# Substitutions in a minibinder against a Hoylesella shahii protein

The target was an endonuclease/exonuclease/phosphatase family protein from Hoylesella shahii.

Target sequence: MKKLMISLLLAVLACTATAQKTTQGAARRPVQFTVLQWNIWQEGTLIPGGFEAIVNELANLQPDFVTLSEVRNYDDVDFTNKLCKALKEKGLTYYSFRSKDSGLLSKHSIMDWTPIFPENRDHGSIYKLLAKVQGVEVAVYTGHLDYLDCAYYNVRGYDGNTFKETTKPETIDEVLRLNDLSWRDNAVQIFINEARHDIAAGRCVVFGGDFNEPSHLDWIHATANMFDHNGMAIHWTVSSMLARAGFKDSYRELYPNPVTHPGFTYPCFNIAADISKLTWAPKADERERIDLIYFKGRGMQVEQAQIFGPNVCVCRSQPVQDKWDDPILLPKGGTWPTDHRGLLVKFSVK

Starting binder sequence: NKKFLNKLYNLRMEHRGIIAAYPDFPPKVLLAVHKEFREVYEKYKDAIKKGKSDKVLEKLHKKLGKVVKKVLKIMKEEDEKVQRRKRQ

Predicted starting complex, target first:
């Protein structure tokens, strides 16, 4: 019975694939573009040569869009403009606008831009731009969500605001009540409301950011006893809201299994930094996938997704090599400018 | 104080529900009402963490409750304007 059913399924899939290939080959070529999410840790200022490393890695990758987290405009210098000027010196034209906390670079002319949730006393930000890639309108959102009330630290025995040792929550409901005191869900709801207009206009929507909250796709039964999840499978609030609104997690579209592809983006080991600056929970495994790129749009598919950065994280205040099947895109240069890994995604639009 | 953290959470959830119920609001209006809610919310949250008296916490709770009612009123009024324009 199983052998016969498998054989019939394979024969049907082969016939269907052949027919679709022939039809699509006569239609039109899909539009492709890349997006890099990158938390640059206070503009790379904590790492010697950090700014130059940011510029050099961007020049090597040449993404169509960059969503930056931790844009500070130190000394009233417009940081995204500073990046565009440095890239221009390398023969590369990028566009930006002045923003704070989060930022955007575009290889394509900016048709319009809007503050959606502008930076307000360290509780996060969201900005959007509109651009066109080979006739396809794309709305690109950048975010850096509230870093307080991080209840995934409370699960590990560290207070989600002070990061001092504290008692662990006893129930998932207690974890979520602590977590939902943040502004992360409010910011994401505003994003969802604004993005509805872009979807109605026929645009592709991309939302890249440091979400400062784990995905519900990563805290499942299979991972409940891994990574100091403390036996919990948690429907984390903002990722659940985004999924319910029809947004897809680009990395998890290609790599749905968090056991084989945990995809950690934080904390990334950085040899140029004191390890005490790379940990908020020194006695725990605090590794999480919090740098994410969500998408929604007719005909959008994920073609490639790679974790960008060193293949070493911090666990229990120690450097630890990655041992999973995650595709890691190593930096070209010898200086890593941040305590996060990035996420590089290639989309296609048919 | 667990009692007051639960009270704060309930007002936060009510505010979130209002934002979700009125998706066709102008961004400028949303930013204005969001700023007022956030200022009172953070003051109440900080007072809980510092262990302020129940009298202080109840006053802040009442103030935040008034802000949530104000947000609801504003969002309903803006929604009514949007619906009238669609009919015209």
């Amino acid at each position: 019975m199983k052998k016969l059913m498998i054989s019939l399924l394979l024969a049907v899939l082969a016939c269907t694939a052949t027919a679709q290939k022939t039809t699509q080959g006569a239609a039109r070529r899909p539009v492709q573009f890349t997006v890099l999410q990158w938390n640059i840790w206070q503009e790379g200022t904590l790492i010697p040569g950090g700014f130059e490393a940011i510029v050099n890695e961007l020049a090597n990758l040449q993404p169509d869009f960059v969503t930056l987290s931790e844009v500070r405009n130190y000394d009233d210098v417009d940081f995204t403009n500073k990046l565009c000027k440095a890239l221009k010196e390398k023969g590369l034209t990028y566009y930006s606008f002045r923003s704070k906390d989060s930022g955007l670079l575009s290889k394509h002319s900016i048709m319009d831009w809007t503050p959606i949730f502008p930076e307000n006393r360290d509780h996060g930000s969201i900005y959007k731009l509109l651009a066109k890639v080979q006739g396809v309108e794309v709305a690109v959102y950048t975010g850096h969500l509230d870093y307080l009330d991080c209840a995934y630290y409370n699960v590990r025995g560290y207070d989600g605001n002070t990061f001092k040792e504290t008692t662990k929550p006893e129930t998932i409901d207690e974890v979520l009540r602590l977590n939902d005191l943040s502004w992360r869900d409010n910011a994401v709801q505003i994003f969802i409301n604004e993005a509805r207009h872009d979807i109605a206009a026929g645009r592709c929507v991309v939302f890249g950011g440091d979400f400062n909250e784990p995905s519900h796709l990563d805290w499942i039964h299979a991972t409940a006893n891994m990574f100091d999840h403390n036996g919990m499978a948690i429907h984390w609030t903002v990722s659940s809201m985004l999924a319910r609104a029809g947004f897809k997690d680009s990395y998890r579209e290609l790599y749905p299994n968090p056991v084989t592809h945990p995809g950690f983006t934080y904390p990334c080991f950085n040899i140029a930094a004191d390890i005490s600056k790379l940990t908020w929970a020194p006695k725990a495994d605090e590794r999480e996938r919090i740098d994410l790129i969500y998408f929604k749009g007719r005909g959008m598919q994920v073609e490639q997704a790679q974790i960008f950065g060193p293949n070493v994280c911090v666990c229990r205040s120690q450097p630890v090599q990655d041992k999973w099947d995650d595709p890691i895109l190593l930096p070209k240069g010898g200086t890593w400018p941040t305590d996060h890994r990035g996420l590089l995604v290639k989309f296609s639009v048919k | 104080n667990k009692k007051f953290l639960n009270k704060l959470y309930n007002l936060r959830m009510e505010h979130r529900g209002i934002i979700a119920a009125y998706p066709d609001f102008p961004p400028k209006v949303l930013l204005a009402v969001h700023k007022e809610f956030r200022e009172v919310y953070e003051k109440y949250k900080d007072a809980i963490k510092k262990g302020k008296s129940d009298k202080v916490l109840e006053k802040l709770h009442k103030k935040l409750g008034k802000v949530v009612k104000k947000v609801l009123k504003i969002m309903k009024e803006e929604d009514e304007k949007v619906q009238r324009r669609k009919r015209q």

All structures and binding effects here were computed rather than measured, and may be mistaken.

## Helix 1 against target D180, D185 and Q189

The first mutant carried A20->Y, at a binder alanine that rested against target Q189. Where this substitution was made, predicted affinity slipped. The complex could not be modelled reliably, so I can only suspect that the ring was too large for the space.

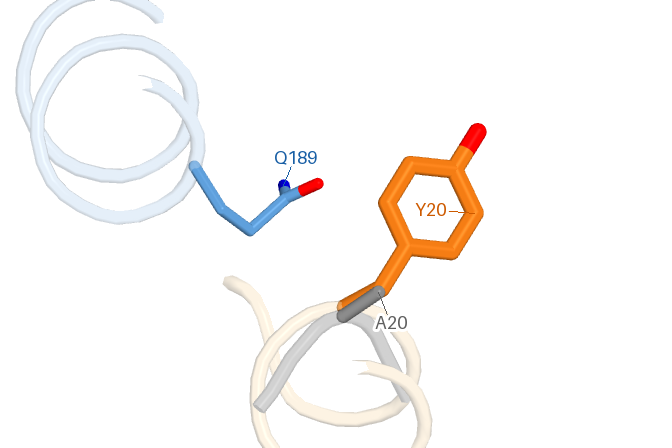
A20->Y beside target Q189, with the old side chain gray, the new one orange and the target blue. Throughout, dashed lines are the polar contacts of just the one model drawn; the description keeps to bonds found in a majority of the models.

A20->L put a branched aliphatic side chain at the same Q189 contact. According to the structural model, it decreased binding to the target. Again no dependable pose emerged, but both results suggested that this position had little room, and alanine stayed.

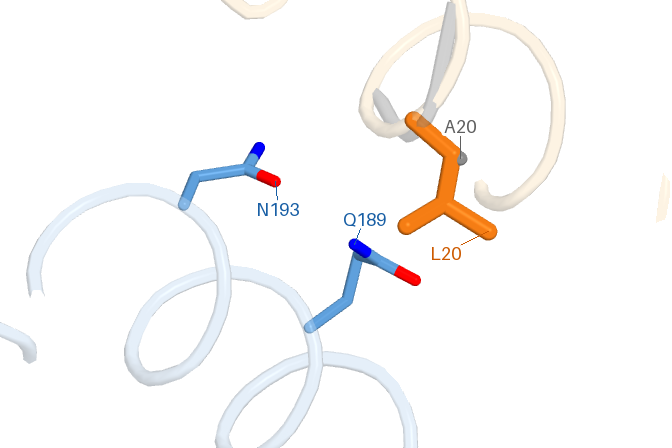
A20->L laid onto the earlier design's pose, with target Q189 and N193.

Y9->F removed the hydroxyl from a binder tyrosine lying against target D180. When it was introduced into the best design so far, still the starting sequence, predicted binding declined. The binder's placement was too uncertain for contacts to explain why.

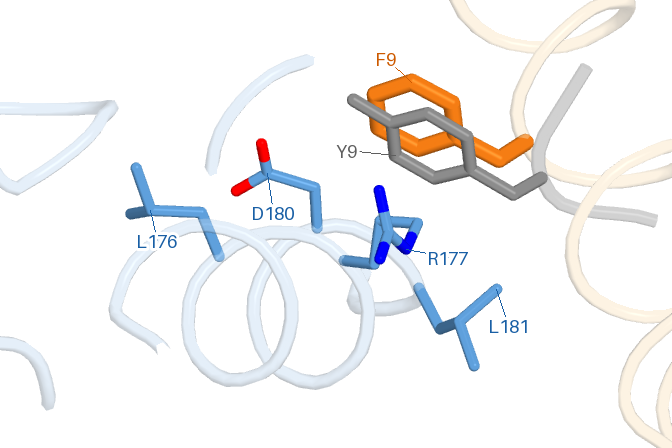
Y9->F with target L176, R177, D180 and L181.

R16->N replaced a binder arginine that leaned on target D185 and formed a salt bridge with it. Taken on its own, the substitution appeared to disfavor binding in the model. There was no trustworthy structure to inspect, though a short, neutral amide would be expected to forfeit that charge pairing.

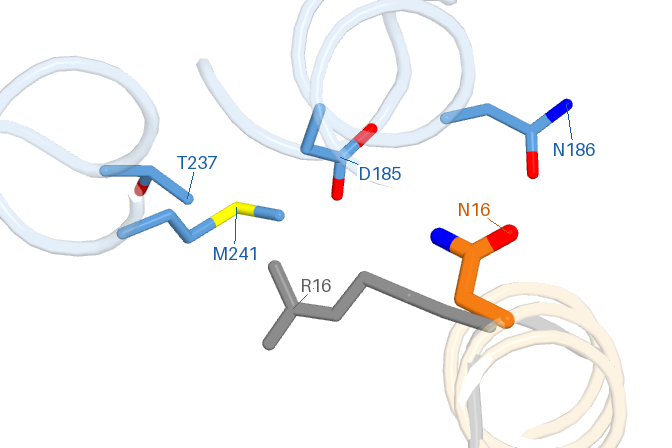
R16->N superposed on the earlier design's pose, with target D185, N186, T237 and M241.

## The loop between the helices

F25->D put a carboxylate in place of a binder phenylalanine that had no lasting contact with the target. With this change, computed affinity fell. The mutant settled into no convincing pose, leaving the cause open.

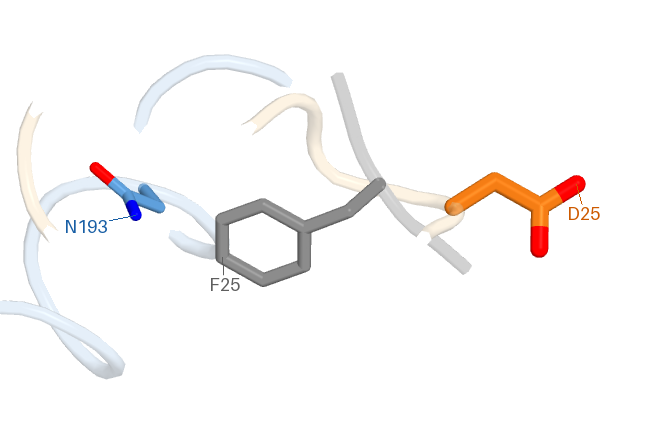
F25->D near target N193.

F25->V exchanged the same noncontacting ring for a small, branched hydrophobic group. The structural model indicated a large increase in binding, and this mutant became the best design so far. Valine made no persistent target contact either, but its binder neighbor D24 gained a salt bridge to target R196. Perhaps valine shaped the loop to present D24 in a way that neither phenylalanine nor aspartate did.

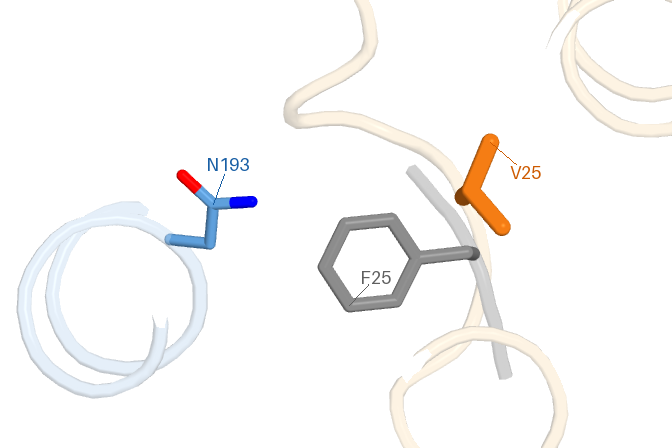
F25->V near target N193.

## The helices facing target P118 and the D180 to N186 stretch

L31->P altered a leucine in binder helix 2 that, with V25 in place, only grazed target P115 and I116. When it entered the best design so far, predicted binding held about steady, and leucine was kept. Proline sat against target P118, and contacts shifted elsewhere. Binder R12 and H15 gained hydrogen bonds to target N186, while R12 let go of target D180 and L181, and binder H34 lost target F117. These changes may have offset one another.

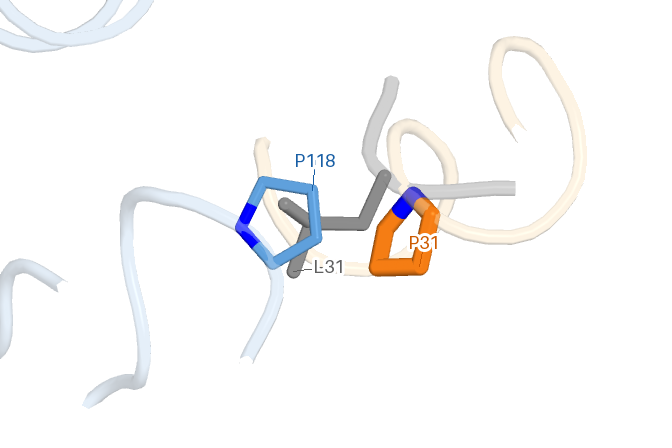
L31->P with target P118, the old binder laid onto the new pose.

M13->D replaced a helix 1 methionine that brushed target D180 and D185. By itself, it appeared to disfavor modelled binding strongly. The aspartate held no stable target contact, and binder R12 lost its hydrogen bond to the backbone of target S182. A negative charge beside those target aspartates was probably repelled and may have disturbed the adjacent arginine.

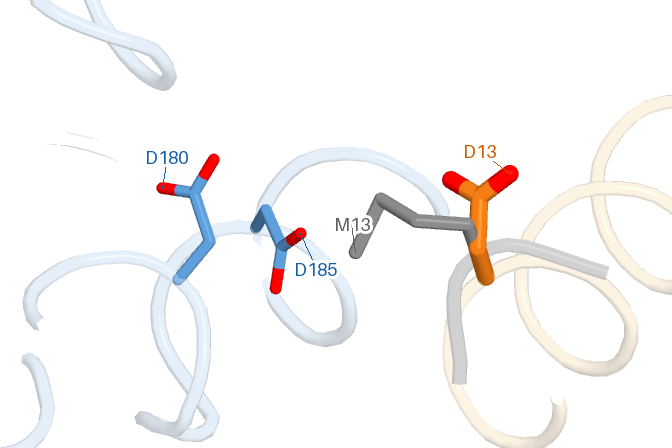
M13->D with target D180 and D185.

R12->K changed that arginine, which hydrogen-bonded to the target backbone at D180 and S182, lay against L181 and paired with D185. Where lysine was substituted, predicted affinity climbed sharply, and K12 was carried forward with V25. Lysine kept those interactions, adding packing against target D180 and a hydrogen bond to target N186; binder L31 also settled onto target I116. The compact ammonium group probably fitted this oxygen-rich site better than the broad guanidinium did.

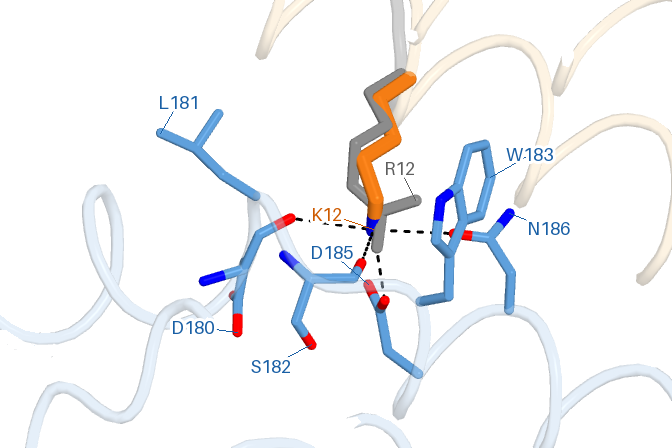
R12->K among target D180, L181, S182, W183, D185 and N186.

Y41->I replaced a helix 2 tyrosine that rested on target W183 and hydrogen-bonded to the backbone of target L181. According to the model, binding decreased. Isoleucine still met W183, and binder P27 gained contact with target E194, but the hydrogen bond was gone. Hydrophobic contact alone seemed an incomplete replacement for tyrosine.

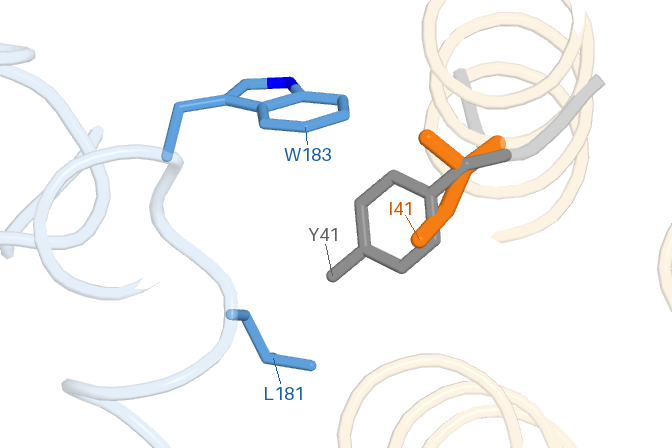
Y41->I with target L181 and W183.

K12->S shortened the binder lysine that engaged target D180, L181, S182, D185 and N186. When it was introduced into the best design so far, computed binding declined steeply. Serine only skimmed target D180 and N186, although binder P27 again picked up target E194. Lacking the reach and charge of lysine or arginine, it presumably left this site largely unfilled.

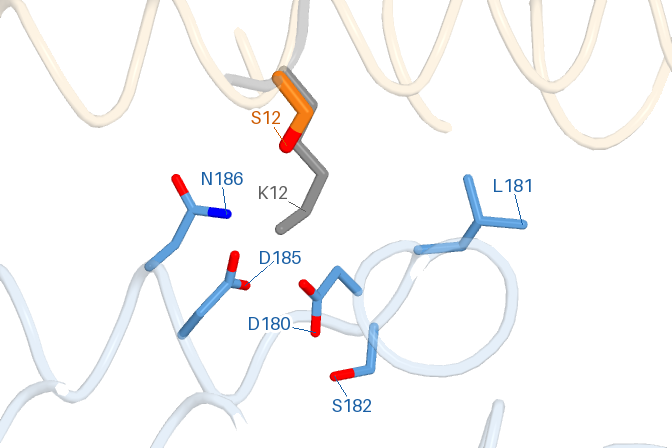
K12->S with target D180, L181, S182, D185 and N186.

## Packing against target I116 and I190

L31->V trimmed the binder leucine, which now lay against target I116 and P118. Taken alone, the substitution appeared roughly neutral for predicted binding and was not retained. Valine kept only P118. Binder D24 and P27 gained contacts with target H197 and T114, respectively, while binder H34 lost target I190 and binder K45 lost its bond to the target L181 backbone. As with proline, the position seemed tolerant of a smaller nonpolar residue.

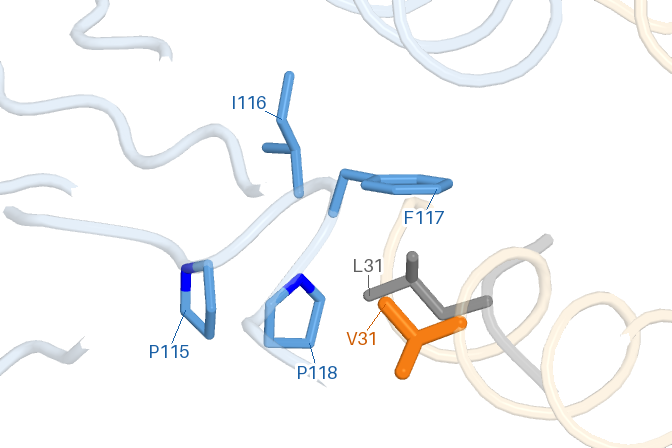
L31->V with target P115, I116, F117 and P118.

I19->V shortened a helix 1 isoleucine that touched target Q189 and I190 and hydrogen-bonded through its backbone to target N193. In the structural model, binding was essentially unaffected, so isoleucine stayed. Valine kept Q189 and the backbone bond but lost I190, while binder Y9 and H34 lost packing against target D180 and N186, respectively. The extra carbon apparently contributed little.

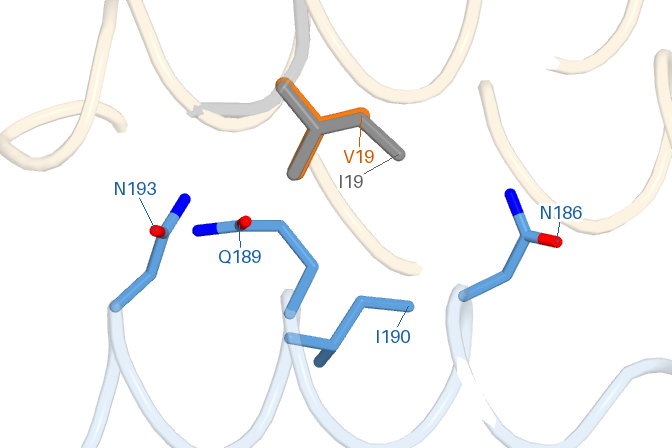
I19->V with target N186, Q189, I190 and N193.

## The tyrosines near target L181

Y9->L replaced the binder tyrosine that by now rested on target R177 and D180. When it was placed in the best design so far, predicted binding changed little, and tyrosine remained. Leucine covered the same residues plus target L181, while binder L31 lost target I116 and binder R38 lost its bond to the target N120 backbone. Neither ring nor hydroxyl therefore looked essential here. Phenylalanine had been tried in a different background, so the two results were not directly comparable.

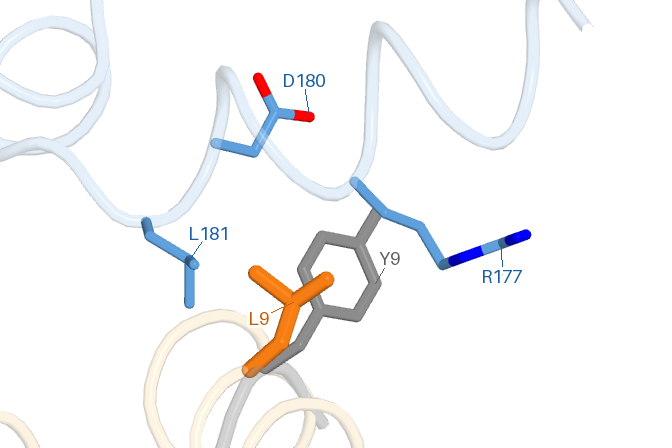
Y9->L with target R177, D180 and L181.

Y41->D put a short acid where the binder tyrosine spanned target W183 and the L181 backbone. On its own, it appeared to weaken modelled binding. Aspartate touched and hydrogen-bonded to W183 but no longer reached L181. Binder E42 lost its own bond to W183 and binder L31 left target I116, although binder L8 gained target L181. Both replacements at position 41 had lost the backbone hydrogen bond, making it a plausible reason to prefer tyrosine.

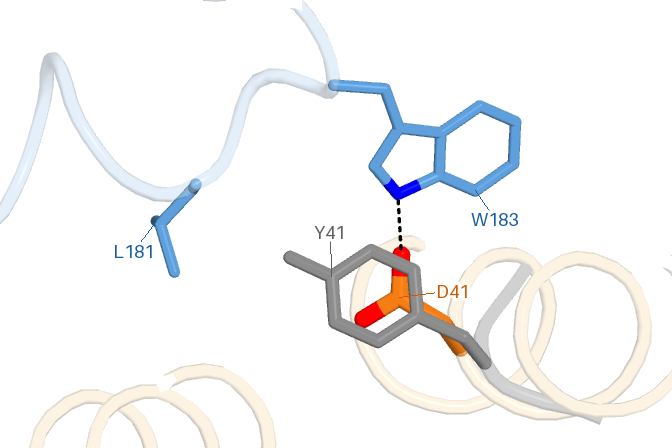
Y41->D with target L181 and W183.

## The start of helix 2

P27->L replaced a binder proline that made only glancing contact with target E194. Where this substitution was made, predicted affinity rose, and leucine was kept. It packed against both target I116 and E194, and binder P23 gained contact with target N193. Meanwhile, binder L31 and H34 lost target I116 and I190, respectively, and binder R38 lost its bond to the target N120 backbone. The longer side chain probably outweighed these losses by bridging the target's strand and helix.

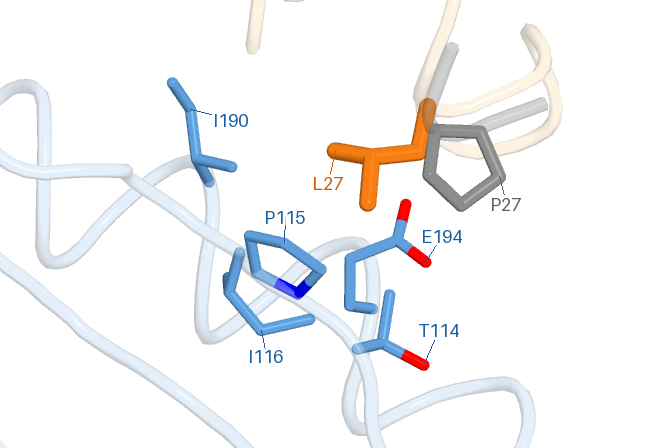
P27->L with target T114, P115, I116, I190 and E194.

## The interface as a whole

The best design overall carried R12->K/F25->V/P27->L. It was predicted to bind far better than the start, with a confidently modelled interface.

Final binder sequence: NKKFLNKLYNLKMEHRGIIAAYPDVPLKVLLAVHKEFREVYEKYKDAIKKGKSDKVLEKLHKKLGKVVKKVLKIMKEEDEKVQRRKRQ

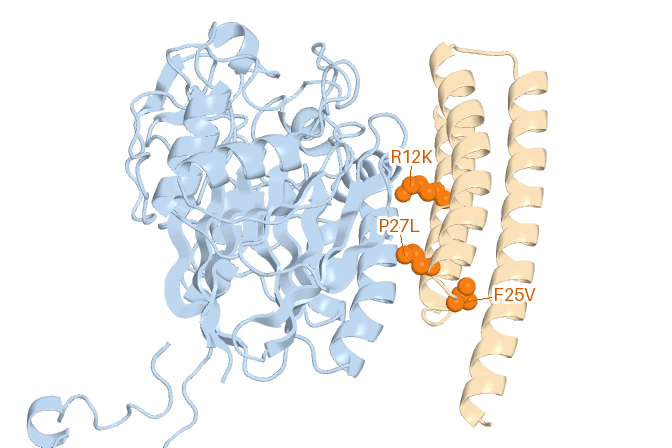
The whole final complex, with the target pale blue, the binder pale orange and side chains that differ from the start as orange spheres.

The predictions favored positive charge facing target D180 and D185: lysine at binder position 12, reaching both backbone and side-chain oxygens, and arginine at 16. Around target W183, the model placed binder H34, F37, R38, Y41 and E42, with K45 pairing with target D149. Of these, only position 41 was varied, and it preferred tyrosine, which could pack on the tryptophan while bonding to the target L181 backbone.

Toward the binder's loop, the predictions favored a small alanine at 20, valine at 25 beside the salt bridge from D24 to target R196, and leucine at 27 to span target I116 and E194. Binder positions 19 and 31 tolerated smaller nonpolar residues, and 9 accepted leucine, though phenylalanine fared worse in the starting design. The changes to avoid, by these predictions, were bulk at 20, aspartate at 13 or 25, short neutral side chains at 12 or 16, and loss of the tyrosine at 41.